The surface to be recognized here is rich in aromatic rings but is not simply greasy. It belongs to a leucine-rich repeat protein from Ruminococcus, and the site is built from neighboring strands and the loops beside them. Tyrosines and phenylalanines supply broad, flat faces, while a histidine, a lysine, glutamines and asparagines, and the tyrosines' own hydroxyl groups scatter polar demands among them. A binder must therefore cover the rings with well-fitted side chains and still answer the polar groups it approaches. The binder in this study was a minibinder of 91 residues that met the site with two helices and a loop.

Target sequence: MRFSIRSKKIISSLMALTMLTAATAAAESNVFSKIIPTNAITADAAISGDWTYQVTGSDTCRVTKYNGTEEYVHLPAKINGYRVTTVASGAFKNNHTMKVFFFSYDIKEVPSQAFMNCTNLLQVYVNSGVNVIGTSAFENCTNLTYVSCPPNLDRIKSRAFANTAITSFSDPYLHDDVKYIESYAFLNCHNLTEIHFKDKWELGMSVFENCDLLENVEISDYSVRSGLANRGFKGAHNLQFVYGHRLYAWNGPSRYIMGPYNPTFGQNYVQLLEDEVRMALDFHNGVRD
Starting binder sequence: MELEKKVEELIKKVEKGEEFEEKLLRVFMEIFKIYEKNPDDEKAEDLFKEGRKLVEFVFSKNLTAETLNKKDKEEMLQKIKKVLKLVKELE

Backbone model:
Amino acid sequence: MRFSIRSKKIISSLMALTMLTAATAAAESNVFSKIIPTNAITADAAISGDWTYQVTGSDTCRVTKYNGTEEYVHLPAKINGYRVTTVASGAFKNNHTMKVFFFSYDIKEVPSQAFMNCTNLLQVYVNSGVNVIGTSAFENCTNLTYVSCPPNLDRIKSRAFANTAITSFSDPYLHDDVKYIESYAFLNCHNLTEIHFKDKWELGMSVFENCDLLENVEISDYSVRSGLANRGFKGAHNLQFVYGHRLYAWNGPSRYIMGPYNPTFGQNYVQLLEDEVRMALDFHNGVRD
Amino acid sequence: MELEKKVEELIKKVEKGEEFEEKLLRVFMEIFKIYEKNPDDEKAEDLFKEGRKLVEFVFSKNLTAETLNKKDKEEMLQKIKKVLKLVKELE
């Protein structure tokens, strides 16, 4: 039997589908579990247009991969009548074509590593239902300048925005609950110039480490305390001091909300800033007592 | 098609209670492309900022043709008309 170029494409597609089927079956066997990811033991993968997905309930599914090359991608709200309610960990990892991504309205989290190494990604618009941004979700999105802050966000996990080009991040909402930004969440965000958090965010270890252009920080006293305790501003060379709800850079228009102005900040910004913030926080708490 | 016409079509879809999500996203993508190509142009930046406010309003409230109440419809149309004005100023 002779196969044309069309037959080669069919064989290649069948081999790809066979690999997915074999991964599922092999995960039930010890022999193949060491070669194929353990999470391959799920419902059979299906494809609709550019989307690989798995049915998860009578009317629900999980998107596991985007197979397209579009620059502007909108996660479908439904695939073949199934509501898209989750996205698999790493679903868009290593995509180099997407510039803008829009989540659909039933998603509750941006999963772990969802956009890891998406080097062409510029902007992400997160739906209102998302309350978690997963570990390394946007890690190494080196061109990513903007991610929307959903109103019910309560946890940003480790390295979620590490090595991104994010220029600012703003949480304008005010809730009673403590929220969490885990360690290294904004590690090496060299374009980050300002942050504005109205909520009480517990800052993990080194949250803003090496944010060397960071100059405007407006956060709650609660967030300042955890930020100081966990070296949250290590390497933020443009910060002169943190006091109350606002930080200012030395070389810009200095707005001093409270506390003394120190003209020597320009020589040892990072060290003076950390000491000044600690001293101001300790003074504030002592006076309040 | 011209961005101005696409914005006018978006207004009509919203007014008629028709599905608007794909048109909204296409309009915003063109606004973003203009801004990306002209980062120092104040008019392009103003248009982009208003386009972002519009998209964020829709996404933060999960607005669809099925869920759009009268108050949100009026506010959405006001934002789209502001976008239209800025598009016309670009020529």
């Amino acid at each position: 039997m002779r196969f044309s170029i069309r037959s080669k494409k069919i064989i290649s597609s069948l081999m790809a589908l066979t690999m997915l089927t074999a991964a599922t079956a092999a995960a039930e066997s010890n022999v193949f579990s060491k070669i194929i990811p353990t999470n391959a033991i799920t419902a059979d993968a299906a494809i609709s247009g550019d989307w690989t997905y798995q049915v998860t309930g009578s009317d629900t599914c999980r998107v596991t991969k985007y197979n397209g090359t579009e620059e502007y991608v909108h996660l479908p709200a439904k695939i073949n009548g199934y509501r898209v309610t989750t996205v698999a960990s790493g679903a868009f990892k290593n995509n180099h074509t997407m510039k803008v991504f829009f989540f659909s309205y039933d998603i509750k989290e941006v999963p772990s590593q969802a956009f890891m190494n998406c080097t062409n990604l510029l902007q992400v618009y997160v739906n209102s239902g998302v309350n978690v941004i997963g570990t390394s979700a946007f890690e190494n999105c080196t061109n990513l300048t903007y991610v929307s802050c959903p109103p019910n966000l309560d946890r940003i996990k480790s390295r979620a925005f590490a090595n991104t080009a994010i220029t600012s991040f703003s949480d304008p909402y005010l809730h009673d609950d403590v929220k969490y930004i885990e360690s290294y969440a904004f590690l090496n965000c060299h374009n980050l110039t300002e942050i504005h958090f109205k909520d009480k965010w517990e800052l993990g270890m080194s949250v803003f480490e090496n944010c060397d252009l960071l100059e405007n920080v407006e956060i709650s006293d609660y967030s300042v305390r955890s930020g100081l305790a966990n070296r949250g501003f290590k390497g933020a060379h443009n910060l002169q001091f943190v006091y109350g709800h606002r930080l200012y850079a030395w070389n810009g228009p200095s707005r001093y909300i409270m506390g003394p102005y120190n003209p020597t900040f320009g020589q040892n910004y990072v060290q003076l800033l950390e000491d000044e913030v600690r001293m101001a926080l300790d003074f504030h708490n002592g006076v309040r007592d | 098609m011209e961005l101005e016409k696409k914005v006018e079509e978006l207004i009509k879809k919203v007014e008629k209670g028709e599905e608007f999500e794909e048109k909204l996203l296409r309009v915003f993508m063109e606004i973003f492309k203009i801004y990306e190509k002209n980062p120092d142009d104040e008019k392009a930046e103003d248009l982009f900022k208003e386009g972002r406010k519009l998209v964020e309003f829709v996404f933060s409230k999960n607005l669809t043709a099925e869920t759009l109440n009268k108050k949100d419809k009026e506010e959405m149309l006001q934002k789209i008309k502001k976008v239209l004005k800025l598009v016309k100023e670009l020529e």

Each effect described below was computed, by comparing how a structure prediction model scored the interfaces; the structures are predictions too, and nothing was measured.

In the starting model, the binder's helix 2 laid L25, F28, M29, F32 and K33 along the target's H74, F102, Y72, V100 and neighboring residues, with E36 in a salt bridge to the target's K99. Helix 3 added F48, R52, V55, E56 and F59, mostly around the target's Q123, Y125 and Y146. The loop that followed placed N62 and T64 against the target's Y105. This starting binder was the first parent, and each design was compared with the best one found before it.

The first design carried the swap F32A, in the middle of helix 2. Predicted binding was weaker, and the parent was kept. In the parent, F32 filled a space bordered by the target's Y72, V100, L122 and Q123. The model did not settle on a placement for the variant, so its new contacts cannot be described. The likely reason is size: alanine is too small to cover what the phenyl ring covered.

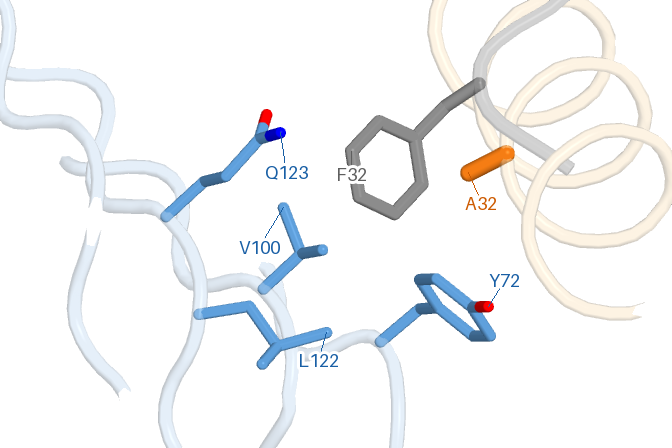
F32A on the binder, with the old side chain in gray, the new one in orange and the target's Y72, V100, L122 and Q123 in blue. Throughout, dashed lines are the polar contacts of just the one model drawn; the text follows the consensus of the predictions, so the two can differ.

The second design made the swap E56T on helix 3. It was expected to be a weaker binder than the parent, which stayed in place. E56 had formed a hydrogen bond with the target's Y146. Where threonine ended up was too uncertain to read, but it is shorter than glutamate and uncharged, so it may not have replaced that bond.

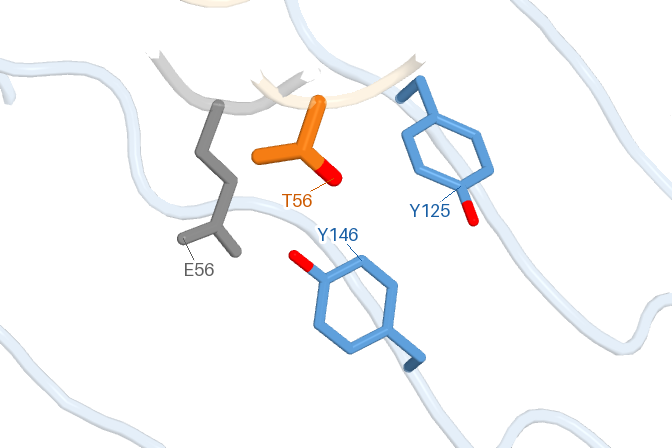
E56T on the binder, shown with the target's Y125 and Y146.

The third design turned to the loop after helix 3, with the swap N62R. The predicted effect was negative, and the swap was not carried forward. N62 had rested against the target's Y105. No reliable position was predicted for the arginine, so the contacts do not explain the result; a longer, charged side chain may simply have suited this spot less well than the compact, neutral asparagine.

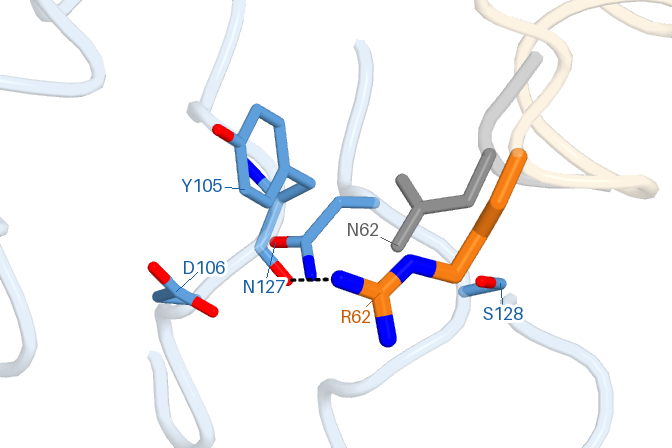
N62R on the binder, shown with the target's Y105, D106, N127 and S128.

The fourth design combined two swaps on helix 3, R52Y and E56I. Predicted affinity fell, and the parent remained. Before the change, R52 lay against the target's Y146 and E56 held its hydrogen bond to the same tyrosine. The variant's interface could not be resolved with confidence. Isoleucine cannot make a side-chain hydrogen bond, which probably cost something at Y146, but the pair was tested together and the share due to each swap is unknown.

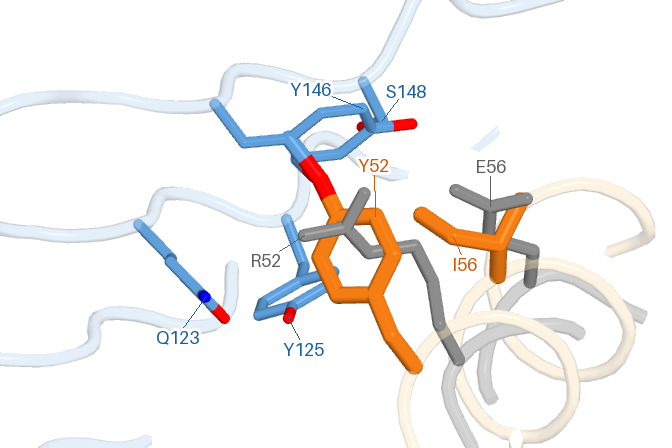
R52Y and E56I on the binder, shown with the target's Q123, Y125, Y146 and S148.

The fifth design tested position 52 alone, with the swap R52V. It was predicted to weaken binding, so arginine stayed in the parent. That arginine had reached across to the target's Y146. The valine version had no dependable pose, but valine is shorter and wholly nonpolar, and it probably gave up reach and polarity beside a tyrosine.

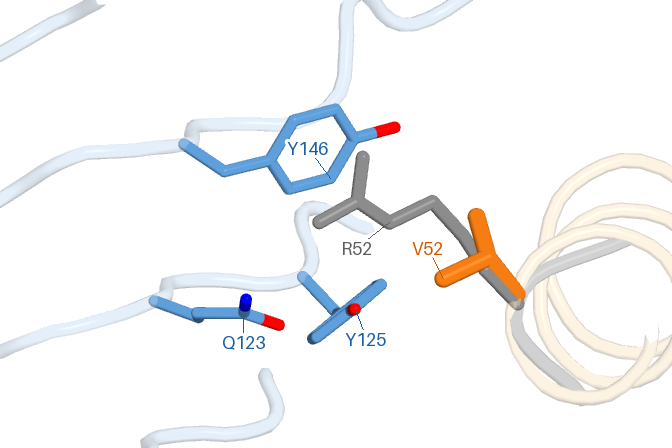
R52V on the binder, the variant laid onto the earlier design's pose, with the target's Q123, Y125 and Y146.

The sixth design paired E36Q on helix 2 with R52K on helix 3. Predicted binding was weaker again, and neither swap was kept. E36 had formed the salt bridge with the target's K99, while R52 touched Y146. The new arrangement was left unclear by the model. Glutamine has no charge with which to pair with a lysine, so loss of the salt bridge is a reasonable suspicion, though R52K could also have contributed.

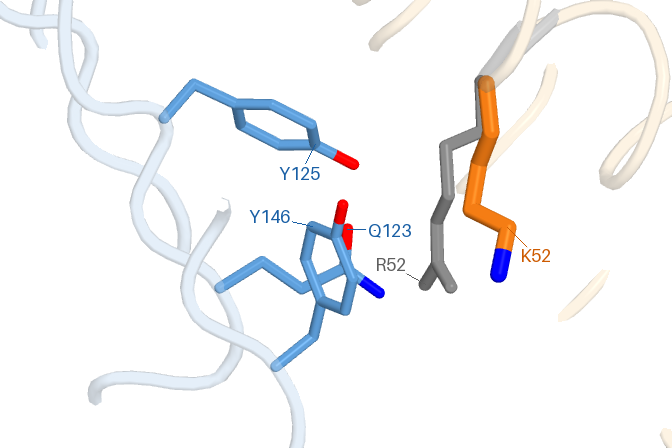
R52K on the binder, the variant laid onto the earlier design's pose, with the target's Q123, Y125 and Y146.

The seventh design joined F28Y on helix 2 to R52E on helix 3. The predicted effect was negative, and the parent stood. F28 had sat against the target's F102 and Y125, and R52 against Y146. With no trustworthy placement for the variant, the two swaps cannot be separated. One possibility is that tyrosine's added hydroxyl was poorly accommodated between the target's rings.

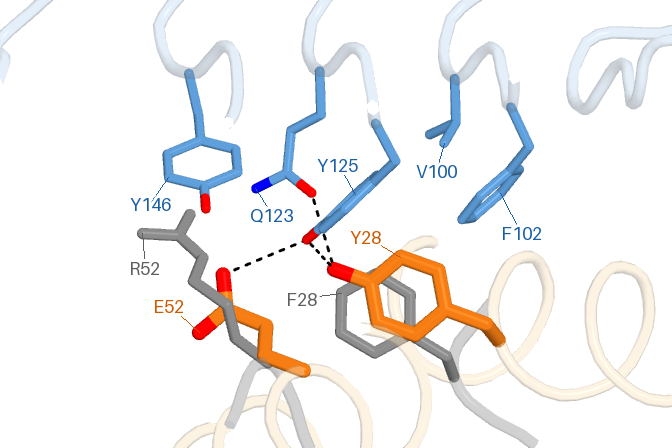
F28Y and R52E on the binder, shown with the target's V100, F102, Q123, Y125 and Y146.

The eighth design brought together F28W and E36S, both on helix 2. It was expected to be a weaker binder, and both original residues were retained. F28 had bridged the target's F102 and Y125, and E36 had paired with K99. The variant's contacts stayed unresolved. Serine cannot supply the negative charge that matched the lysine, and tryptophan is bulkier than phenylalanine; either could have hurt, and this design does not say which.

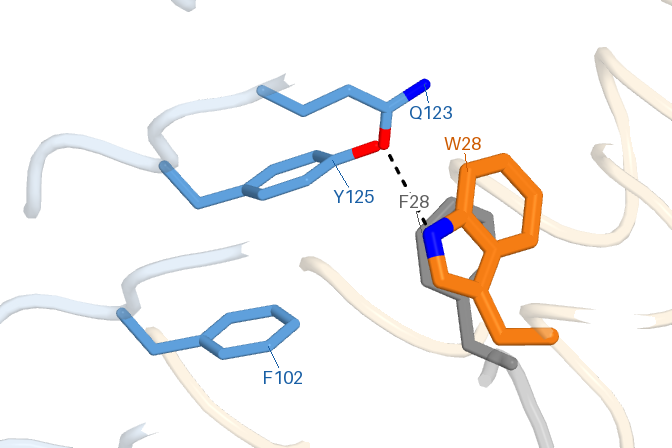
F28W on the binder, shown with the target's F102, Q123 and Y125.

The ninth design made the swap F59A near the end of helix 3. Predicted affinity fell, and the phenylalanine was kept. F59 had covered parts of the target's F102 and Y125. Alanine's own surroundings could not be read from the prediction, but the loss of a large aromatic side chain between two aromatic residues probably left them less well covered.

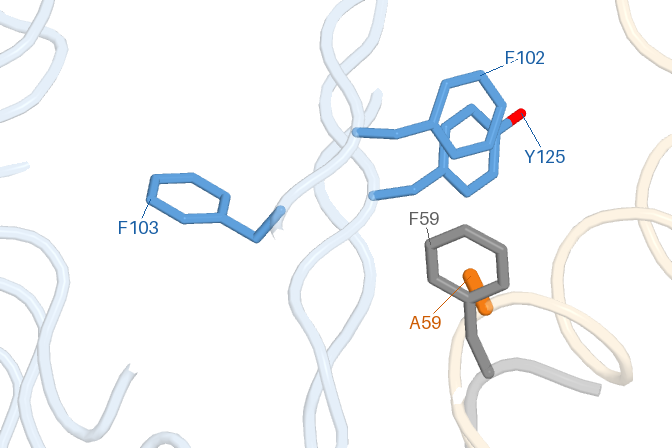
F59A on the binder, shown with the target's F102, F103 and Y125.

The tenth design returned to position 52 with the single swap R52Q. Predicted binding was stronger, and this design became the new parent. Where R52 had met only the target's Y146, Q52 touched both Y125 and Y146 and formed a hydrogen bond with Y125. Elsewhere, E36 gained a hydrogen bond to the target's Y72, while M29 lost its contact with F102. Glutamine is polar yet uncharged, which probably suited a place between two tyrosines.

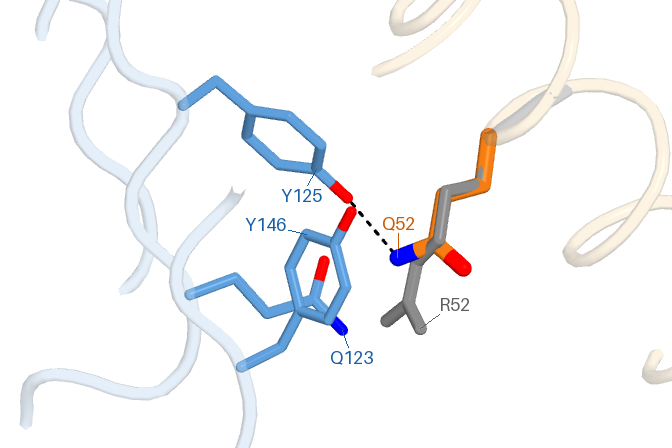
R52Q on the binder, the old binder laid onto the new pose, with the target's Q123, Y125 and Y146.

The eleventh design, built on Q52, carried the swap T64H in the loop. It was predicted to strengthen binding, and it became the parent in turn. In the parent with Q52, T64 had no lasting contact with the target; H64 lay against the target's Y105. The neighboring N62 also gained a hydrogen bond to the backbone of Y105. An aromatic histidine probably offered the tyrosine a better partner than a small threonine could.

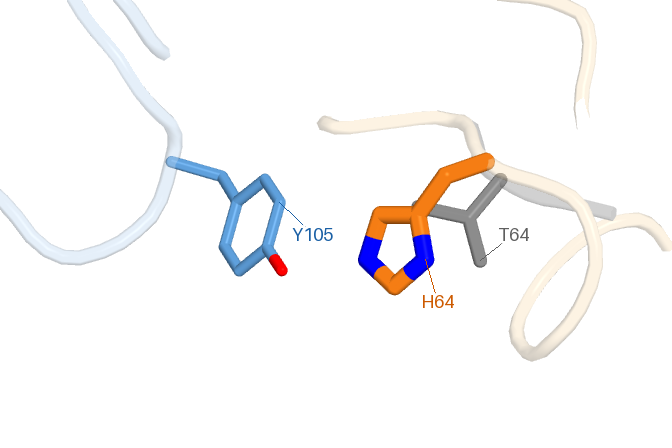
T64H on the binder, shown with the target's Y105.

The twelfth design made two swaps on helix 2, E21H and M29V. The predicted effect was positive, and both were carried forward. E21 had touched the target's H74, and H21 kept no steady contact there. M29 had met only Y72, whereas V29 reached both Y72 and F102. The wider nonpolar contact of V29 may account for the gain, but the swaps were never tested apart, so neither can be given the credit.

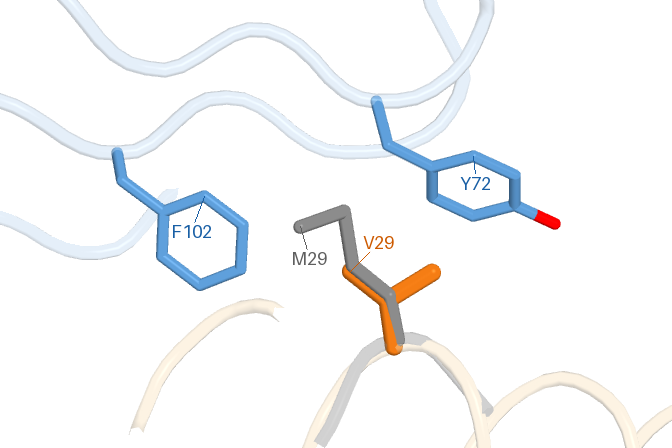
M29V on the binder, shown with the target's Y72 and F102.

The thirteenth design went back to position 59 with the swap F59Q. Predicted binding was far weaker, and the parent was unchanged. There, F59 had touched the target's F102, Y125, V126 and N127, and its backbone was hydrogen-bonded to the backbone of S128. Q59 kept the backbone bond but, among the side-chain contacts, only the one with Y125. N62 also lost its bond to the backbone of Y105. A polar chain was probably a poor substitute for a ring in this largely nonpolar contact.

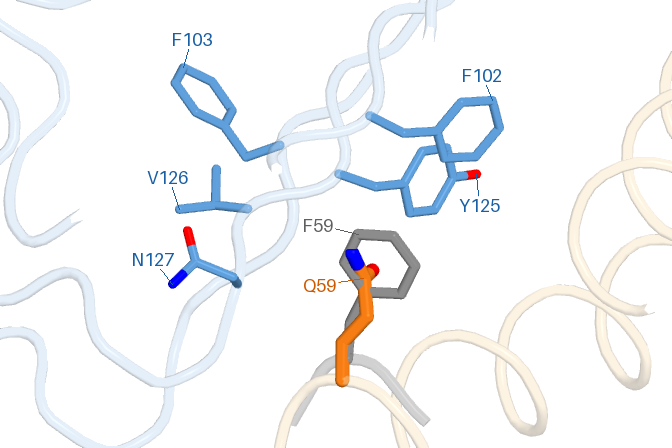
F59Q on the binder, shown with the target's F102, F103, Y125, V126 and N127.

The fourteenth design made the swap E22R near the start of helix 2. It was expected to be a weaker binder, and glutamate remained. E22 had formed a hydrogen bond with the target's H74, while R22 found no stable contact. Reversing the charge probably cost the binder that polar link.

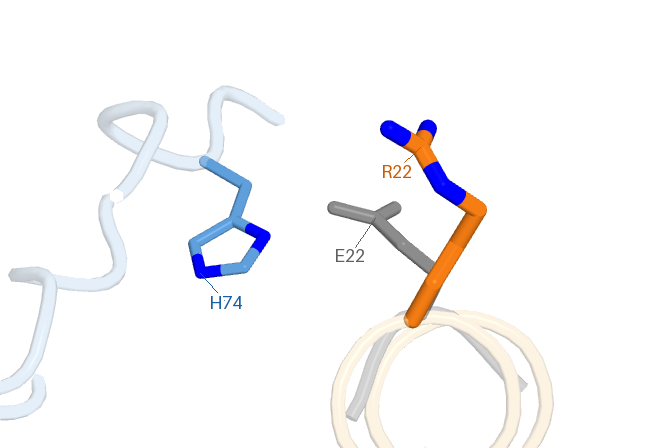
E22R on the binder, shown with the target's H74.

The fifteenth design tested position 28 on its own, with the swap F28I. Predicted affinity fell, and phenylalanine was kept. F28 had touched the target's F102 and Y125; I28 kept only F102. F32 shifted too, gaining Y125 but losing L122 and Q123, while V55 gained F102 and Q52 lost Y146. Isoleucine is nonpolar but lacks an aromatic ring, and that probably made it a poorer match for Y125.

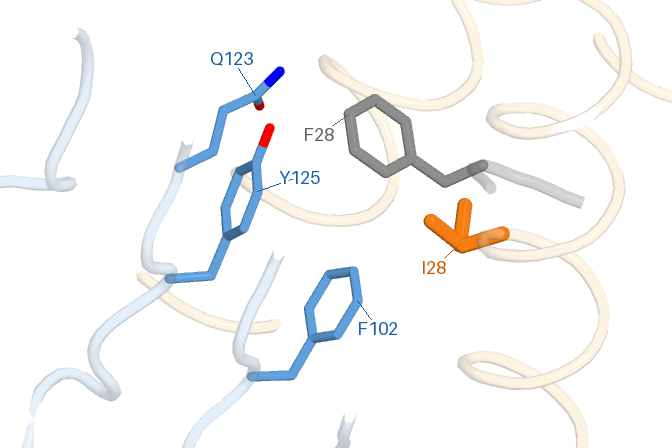
F28I on the binder, shown with the target's F102, Q123 and Y125.

The best design overall was therefore the one that gathered R52Q, T64H, E21H and M29V. It was predicted to bind far more strongly than the starting binder, and its modelled interface was a confident one.

Final binder sequence: MELEKKVEELIKKVEKGEEFHEKLLRVFVEIFKIYEKNPDDEKAEDLFKEGQKLVEFVFSKNLHAETLNKKDKEEMLQKIKKVLKLVKELE

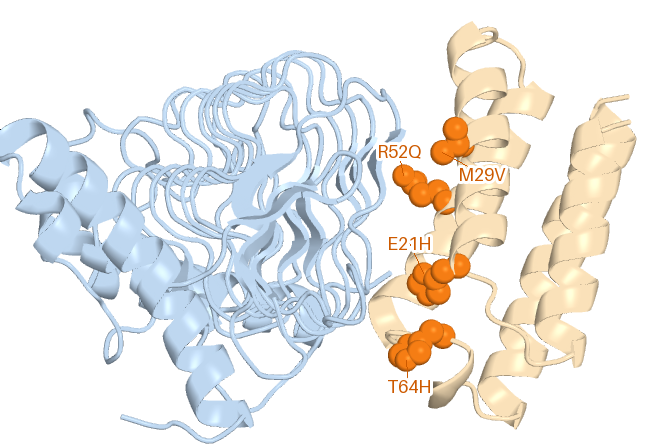
The whole final complex, with the target in pale blue, the binder in pale orange and the side chains that differ from the start as orange spheres.

For this target, the predictions favor a core of phenylalanines at binder positions 28, 32 and 59. Alanine was unfavorable at 32 and 59, glutamine strongly so at 59, and isoleucine at 28; tyrosine and tryptophan at 28 also appeared in weaker designs, but only beside other swaps. Valine at 29 fits the nonpolar contact with the target's Y72 and F102, with the caution that it arrived together with E21H.

Around that core, the predictions favor specific polar partners. Position 52, between the target's Y125 and Y146, did best with neutral, polar glutamine; valine alone was worse than arginine, while tyrosine, lysine and glutamate were seen only in combinations. Glutamate is favored at 56, facing Y146, and at 22, facing H74. It also looks sensible at 36, opposite K99, although its replacements were never tested alone. In the loop, a compact asparagine at 62 and an aromatic histidine at 64 suit the target's Y105. What to avoid is trimming the central rings, placing a polar chain where F59 sits, or giving up a matched polar contact for a side chain that cannot replace it.